We start with a helical minibinder of 76 residues, which lays its first two helices against a DUF982 domain-containing protein from Tardiphaga. Every structure here, and every apparent effect on binding, is predicted by computation rather than measured.

The target: MIFEPIRLMPGAPGQPPAKDRTIFSLLAAIRWVQRYVNSEAKTTPRWVKLIAVLNDATAGRIDPPEVRTALHVALMAEGWAMPDELEQPHVFQSAAPNDS

The starting design: STPEERRKAKRDRLIREVLADLRDQIERAAKLGDPEKKQARFDKIRRILRFFASLASDAETKRLIAELLRLIDENA

Computed backbone of the complex, before any changes:
């Protein structure tokens, strides 16, 4: 499962080069949460809700955009992601008006 | 609408979704018995809200952010 990338803020957990800090798959999201969200934080409603969404997505019950939104909201609520779509040269899609 | 206008509108919608979570975080933090934990959580939420205020483009989103900052002050 792949979704539109989420860019992490420089202050988010983990130490990769800032330009490469993105999450764009269900597997990457699961691994990231397992690695960087501690056990105390996982008991909070925000992370409990996100983990339930990730589990449902693994079972095929949730579509990629919904997974992305839940992950993005959780990350932003920690100050670890920007509220914007990243302004990357490749995100402009004039040929993708298929949101009917 | 222009690509920039759509980007700003999408950003503001996403911020508003997070504001609903932050409101729940404020309400839960207000019930904490440990004053040091309570203050630390309010400080974190304020930093996030101030960051969102610097990015918000529409008046409703800005108003909601200001409302949550006031809610923190009332419960601090």
């Amino acid at each position: 499962m792949i979704f539109e990338p989420i860019r992490l803020m420089p202050g988010a957990p983990g130490q990769p080069p800032a330009k490469d800090r993105t999450i764009f798959s269900l597997l990457a999201a699961i691994r990231w949460v397992q690695r960087y969200v501690n056990s105390e934080a996982k008991t909070t409603p925000r992370w409990v809700k996100l983990i339930a969404v990730l589990n449902d997505a693994t079972a095929g019950r949730i579509d990629p955009p919904e997974v992305r939104t839940a992950l993005h909201v959780a990350l932003m609520a920690e100050g670890w992601a920007m509220p914007d779509e990243l302004e990357q040269p490749h995100v402009f899609q004039s040929a993708a008006p298929n949101d009917s | 609408s222009t690509p920039e206008e759509r980007r700003k509108a999408k950003r503001d919608r996403l911020i508003r979704e997070v504001l609903a979570d932050l409101r729940d975080q404020i309400e839960r933090a207000a019930k904490l018995g440990d004053p040091e934990k309570k203050q630390a959580r309010f400080d974190k939420i304020r930093r996030i809200l101030r960051f969102f205020a610097s990015l918000a483009s529409d008046a409703e989103t800005k108003r909601l952010i200001a409302e949550l900052l006031r809610l923190i002050d009332e419960n601090a």

The binder's first helix crosses the target's nonpolar V73, M76 and A77, with salt bridges to R46 on one side and D84 and E87 on the other. Its second helix meets the target from M76 to the loop residue P83.

Our first mutant is R28K, on the first helix, where the arginine rests against the target's P45. It scores below the start, and the binder can no longer be placed reliably. Lysine keeps the charge, so arginine's broad, flat tip may be what suits the proline ring. We keep R28.

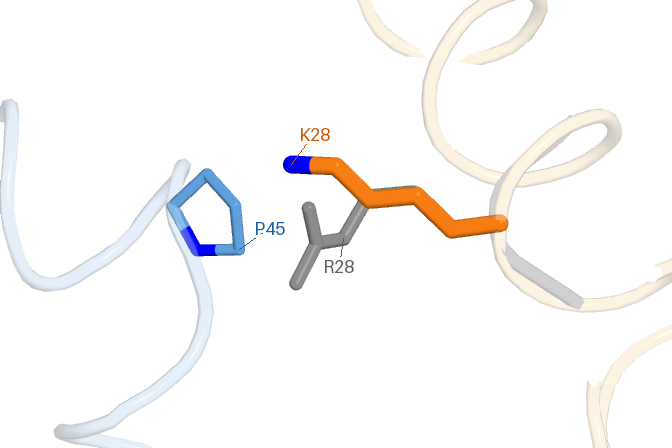
R28K beside the target's P45, with the old side chain gray, the new one orange and the target's residues blue. In every panel, a dashed line is a polar contact in that particular model; the text follows the consensus of the predictions, so the two can differ.

Now take the same swap on the second helix, R41K, at an arginine with no lasting target contact. The mutant scores about level with the start. Lysine finds no steady partner either, which probably explains the indifference, and R41 stays.

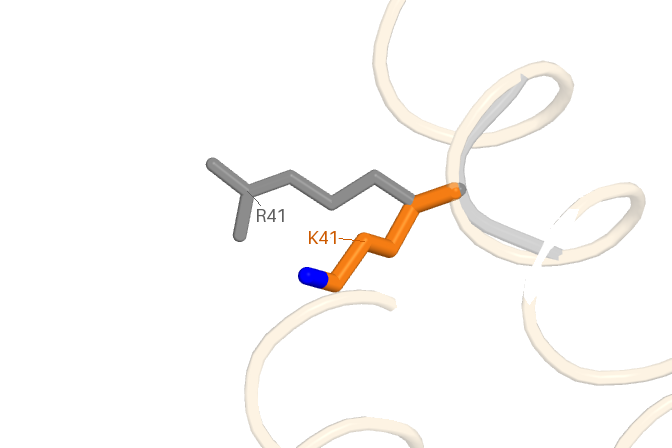
R41K, with no target residue near enough to draw.

Farther along that helix, F52A removes a ring that lies against the target's M76 and P83. By the score, this is inferior. No dependable arrangement emerges, perhaps because a methyl group cannot span those two nonpolar side chains.

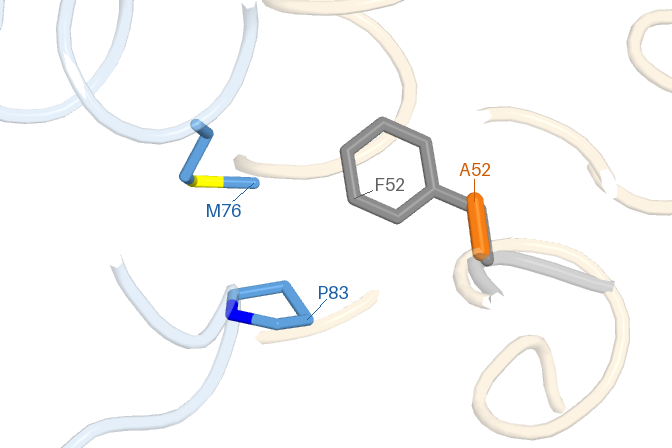
F52A with the target's M76 and P83.

L14A trims a first-helix leucine that also touches the target's M76. The result falls below the start, with the binder's placement uncertain. Alanine may give up the methionine contact while offering nothing in exchange.

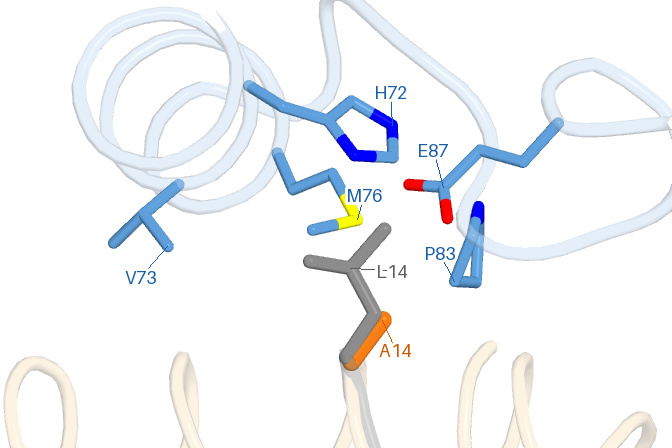
L14A with target residues including M76 and P83.

Still working from the start, we try I48R on the second helix, where isoleucine sits against the target's E78 and G79. This mutant is superior by the score and becomes the best design so far. The binder shifts, and R48 lies against G79. Elsewhere, its R7 gains the target's E85, while its F52 loses P83. A positive charge plausibly suits this acidic region, although R48 shows no salt bridge.

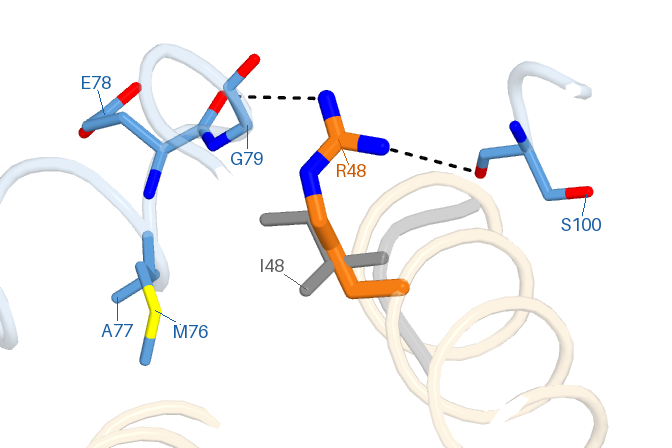
I48R with the target's M76 through G79.

What about the opposite charge? R48D puts aspartate in place of the arginine touching the target's G79. It scores far below the best design so far and yields no trustworthy complex. A short acid may lose the reach to G79 and be repelled by neighboring E78, so we keep R48.

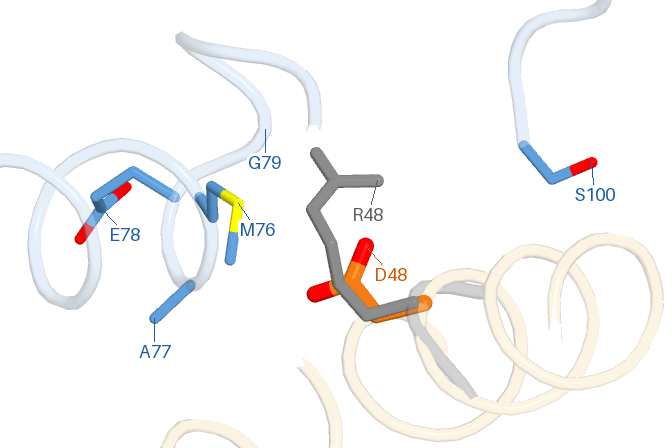
R48D with target residues including E78 and G79.

Back on the first helix, D21S replaces an aspartate that leans on the target's R46 and forms a salt bridge with it. The score ranks this mutant as far inferior. Its position on the target is unresolved, and the likely cost is the charge pair, which neutral serine cannot supply.

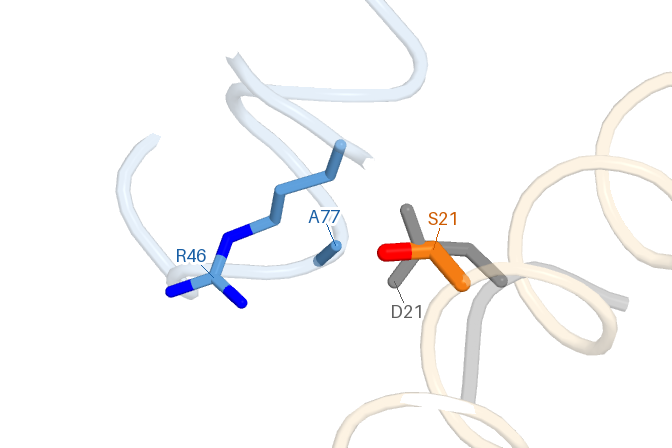
D21S with the target's R46 and A77.

One turn away, the binder's V18 nestles among the target's V73, M76 and A77, and V18W gives it a double ring. This lands far below the best design so far. No convincing fit appears, presumably because tryptophan needs more room than the target's helix leaves.

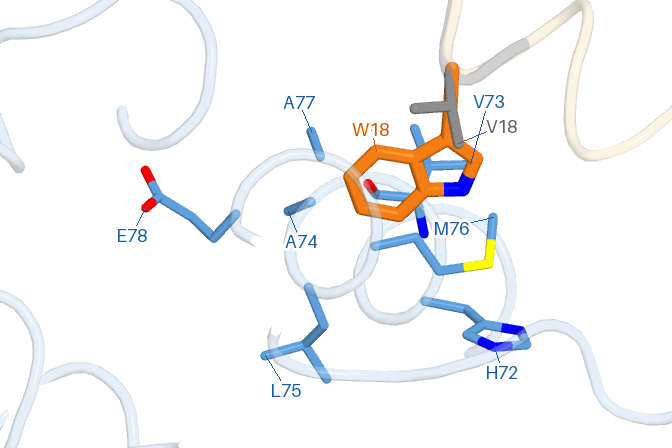
V18W with the target's H72 through E78.

V18K offers the same three target residues a slimmer, flexible, charged side chain in place of valine. It is also far inferior by the score, with no settled placement. Burying a charge on this nonpolar patch is probably costly.

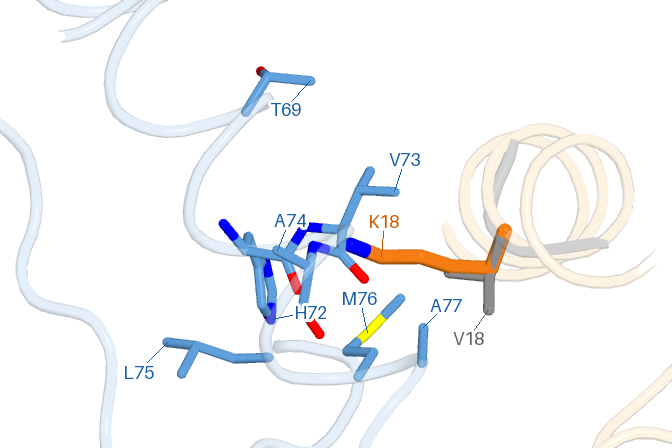
V18K with target residues including V73, M76 and A77.

With V18A, the side chain facing that patch stays nonpolar and gets smaller. Again the mutant scores far below the valine design, and its docking is uncertain. Alanine seems too short to fill the space, so V18 stays.

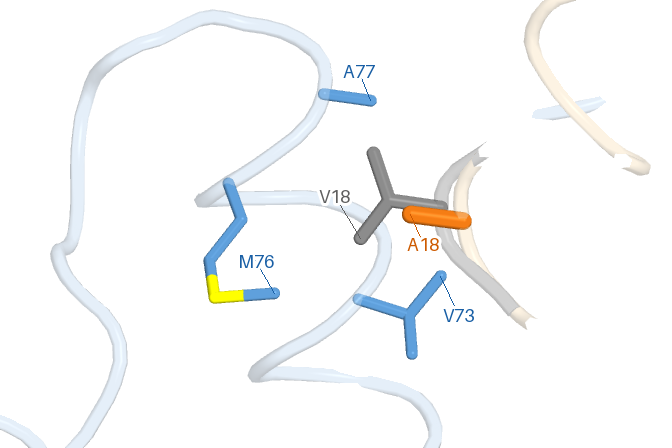
V18A with the target's V73, M76 and A77.

We return to the arginine beside the target's G79 for R48H. By the score, histidine is far inferior. We get no reliable view of its contacts, but it is shorter and mostly uncharged, which may matter beside an acidic stretch.

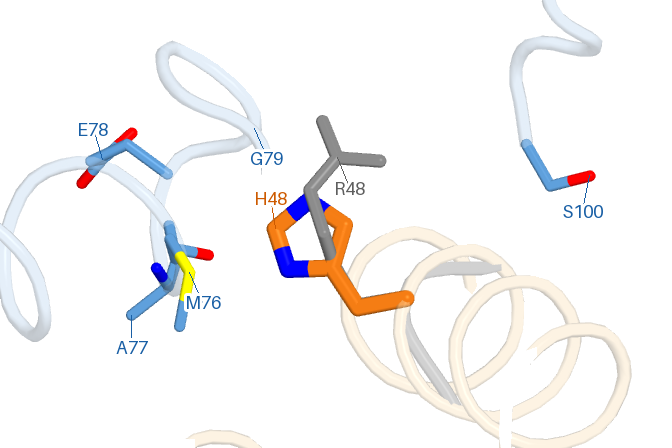
R48H with the target's M76 through G79.

Next, F52Y adds a hydroxyl to the binder's ring, which in the best design so far touches only the target's M76. The mutant scores below that design and has no clear seat on the target. A polar tip may be awkward to accommodate near the methionine.

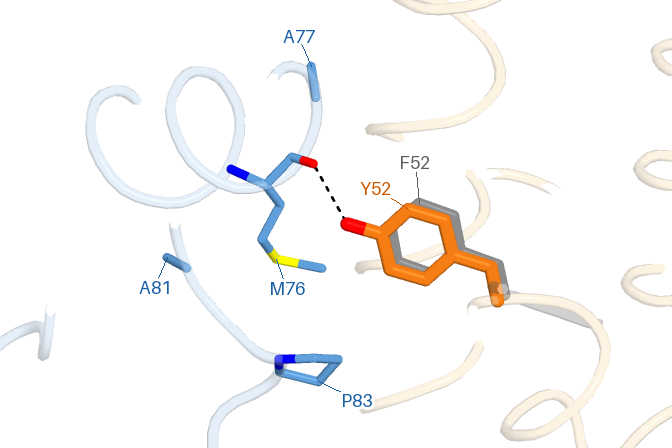
F52Y with the target's M76, A77, A81 and P83.

F52V instead trades the ring on M76 for a small, branched hydrocarbon. This one is far inferior by the score, and the complex is again ill defined. Together with alanine and tyrosine, it suggests that the position needs both size and nonpolar character. We retain F52.

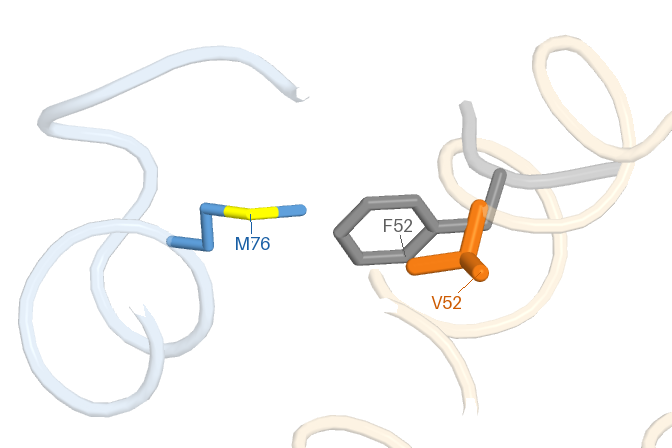
F52V with the target's M76.

I45V removes one carbon from a second-helix residue that has no consistent contact with the target. It scores above the best design so far, so we carry it forward with I48R. Valine makes no steady contact either, and the binder's R7 stops leaning on the target's E85. The contacts do not explain this gain.

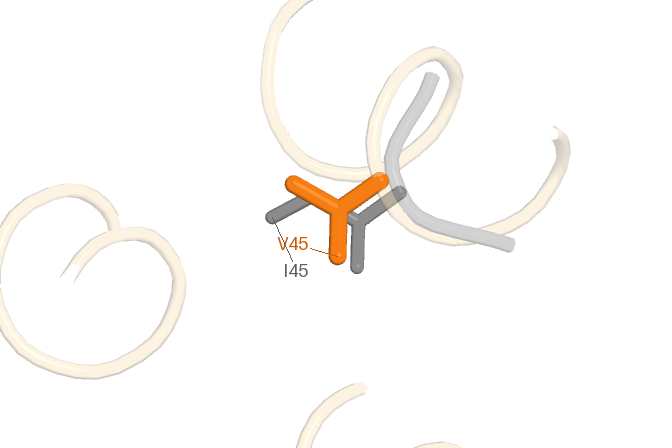
I45V, with no target residue close enough to show.

On this new background, V18Y sets a phenol ring where valine meets the target's V73, M76 and A77. The score puts it far below the best design so far. It cannot be placed with confidence, and as with tryptophan, crowding is the likely cause.

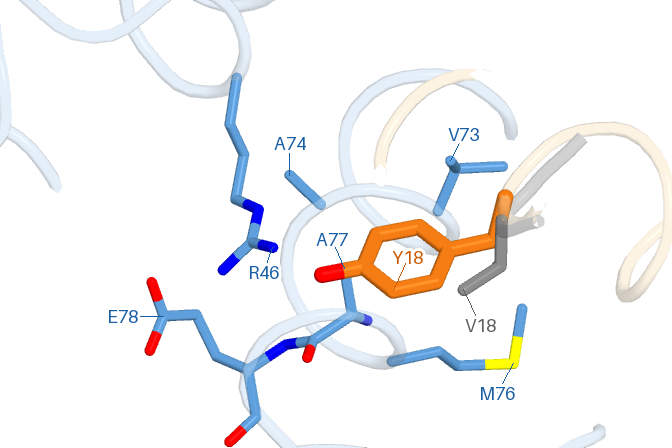
V18Y with target residues including V73, M76 and A77.

V18S presents that same trio with a small, polar residue instead of valine. It proves far inferior by the score, leaving the interface undetermined. Serine probably underfills the site while bringing a hydroxyl into greasy surroundings.

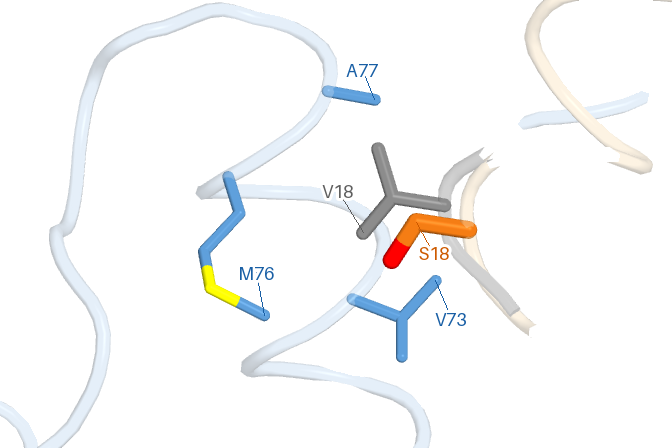
V18S with the target's V73, M76 and A77.

Now move the serine one turn back: L14S replaces the leucine touching the target's M76. This mutant scores far above the best design so far and takes its place. S14 sits against the target's P83 and D84 and hydrogen-bonds to the D84 backbone. The binder's R11 adds a backbone-to-backbone hydrogen bond with D84, and its K10 meets D84 and E85. In exchange, the binder's E17 and V18 lose V73, and D21 loses its close packing against R46. Since alanine here scores below leucine, albeit in an earlier design, the gain probably comes from the hydroxyl engaging the loop more than from smallness.

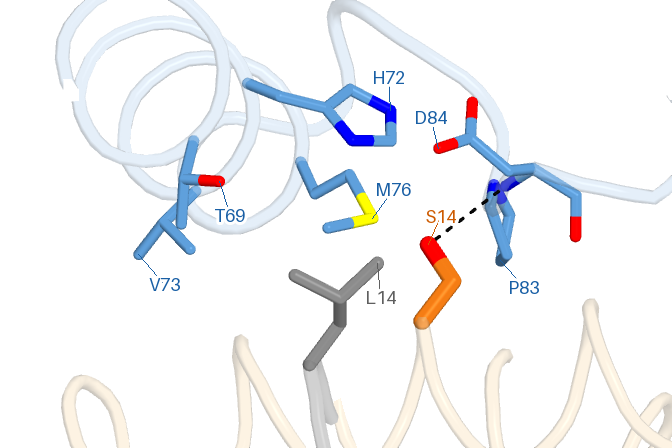
L14S with target residues including M76, P83 and D84.

In this design, the binder's R48 touches the target's G79 and hydrogen-bonds to the backbone of M76. R48F exchanges it for an aromatic ring. The swap is far inferior by the score and gives no credible placement. Phenylalanine has neither the charge nor a side-chain hydrogen-bond donor, and bulk apparently cannot substitute.

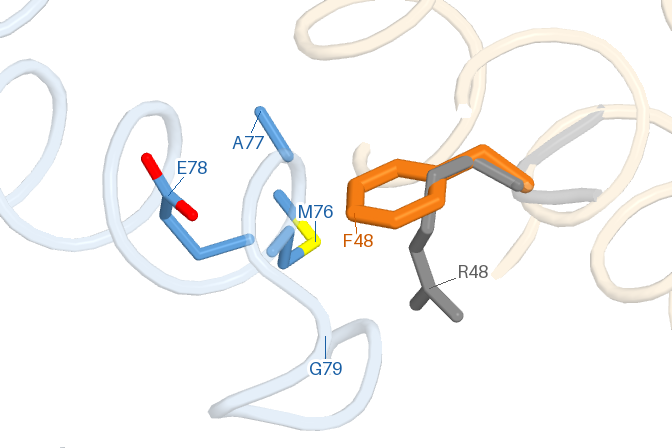
R48F with the target's M76, A77, E78 and G79.

The best design overall therefore carries L14S, I45V and I48R. It scores far above the start, and its interface is predicted with confidence.

Its sequence: STPEERRKAKRDRSIREVLADLRDQIERAAKLGDPEKKQARFDKVRRRLRFFASLASDAETKRLIAELLRLIDENA

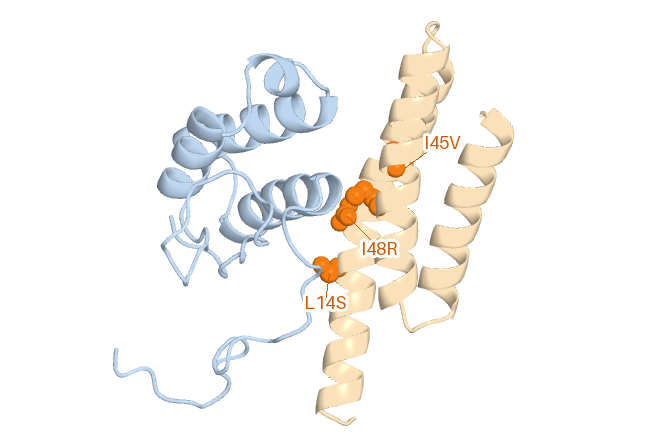
The whole final complex, with the target pale blue, the binder pale orange and the side chains that differ from the start as orange spheres.

So what does this target want? At its helical patch around M76 and A77, the predictions favor nonpolar side chains of well-matched size: valine at binder position 18, and phenylalanine at 52, which also reaches P83. Around that center they favor polar partners, with serine at 14 for the backbone of the target's D84, arginine at 48 for the backbone of M76, and aspartate at 21 for the charge of R46. Arginine is preferred to lysine at 28, against the target's P45, and valine to isoleucine at binder position 45, for reasons that remain unclear.

In the modelled complex, the binder's R7 and R11 also pair with the target's E85, and its K10 with E4, while its I15, F51 and L55 cover M82 and P83, though no swap tests these positions. The predictions argue against making position 18 bulky, tiny or polar, shrinking or hydroxylating the ring at 52, cutting 14 down to alanine, and giving up either the acid at 21 or the long, positive side chain at 48.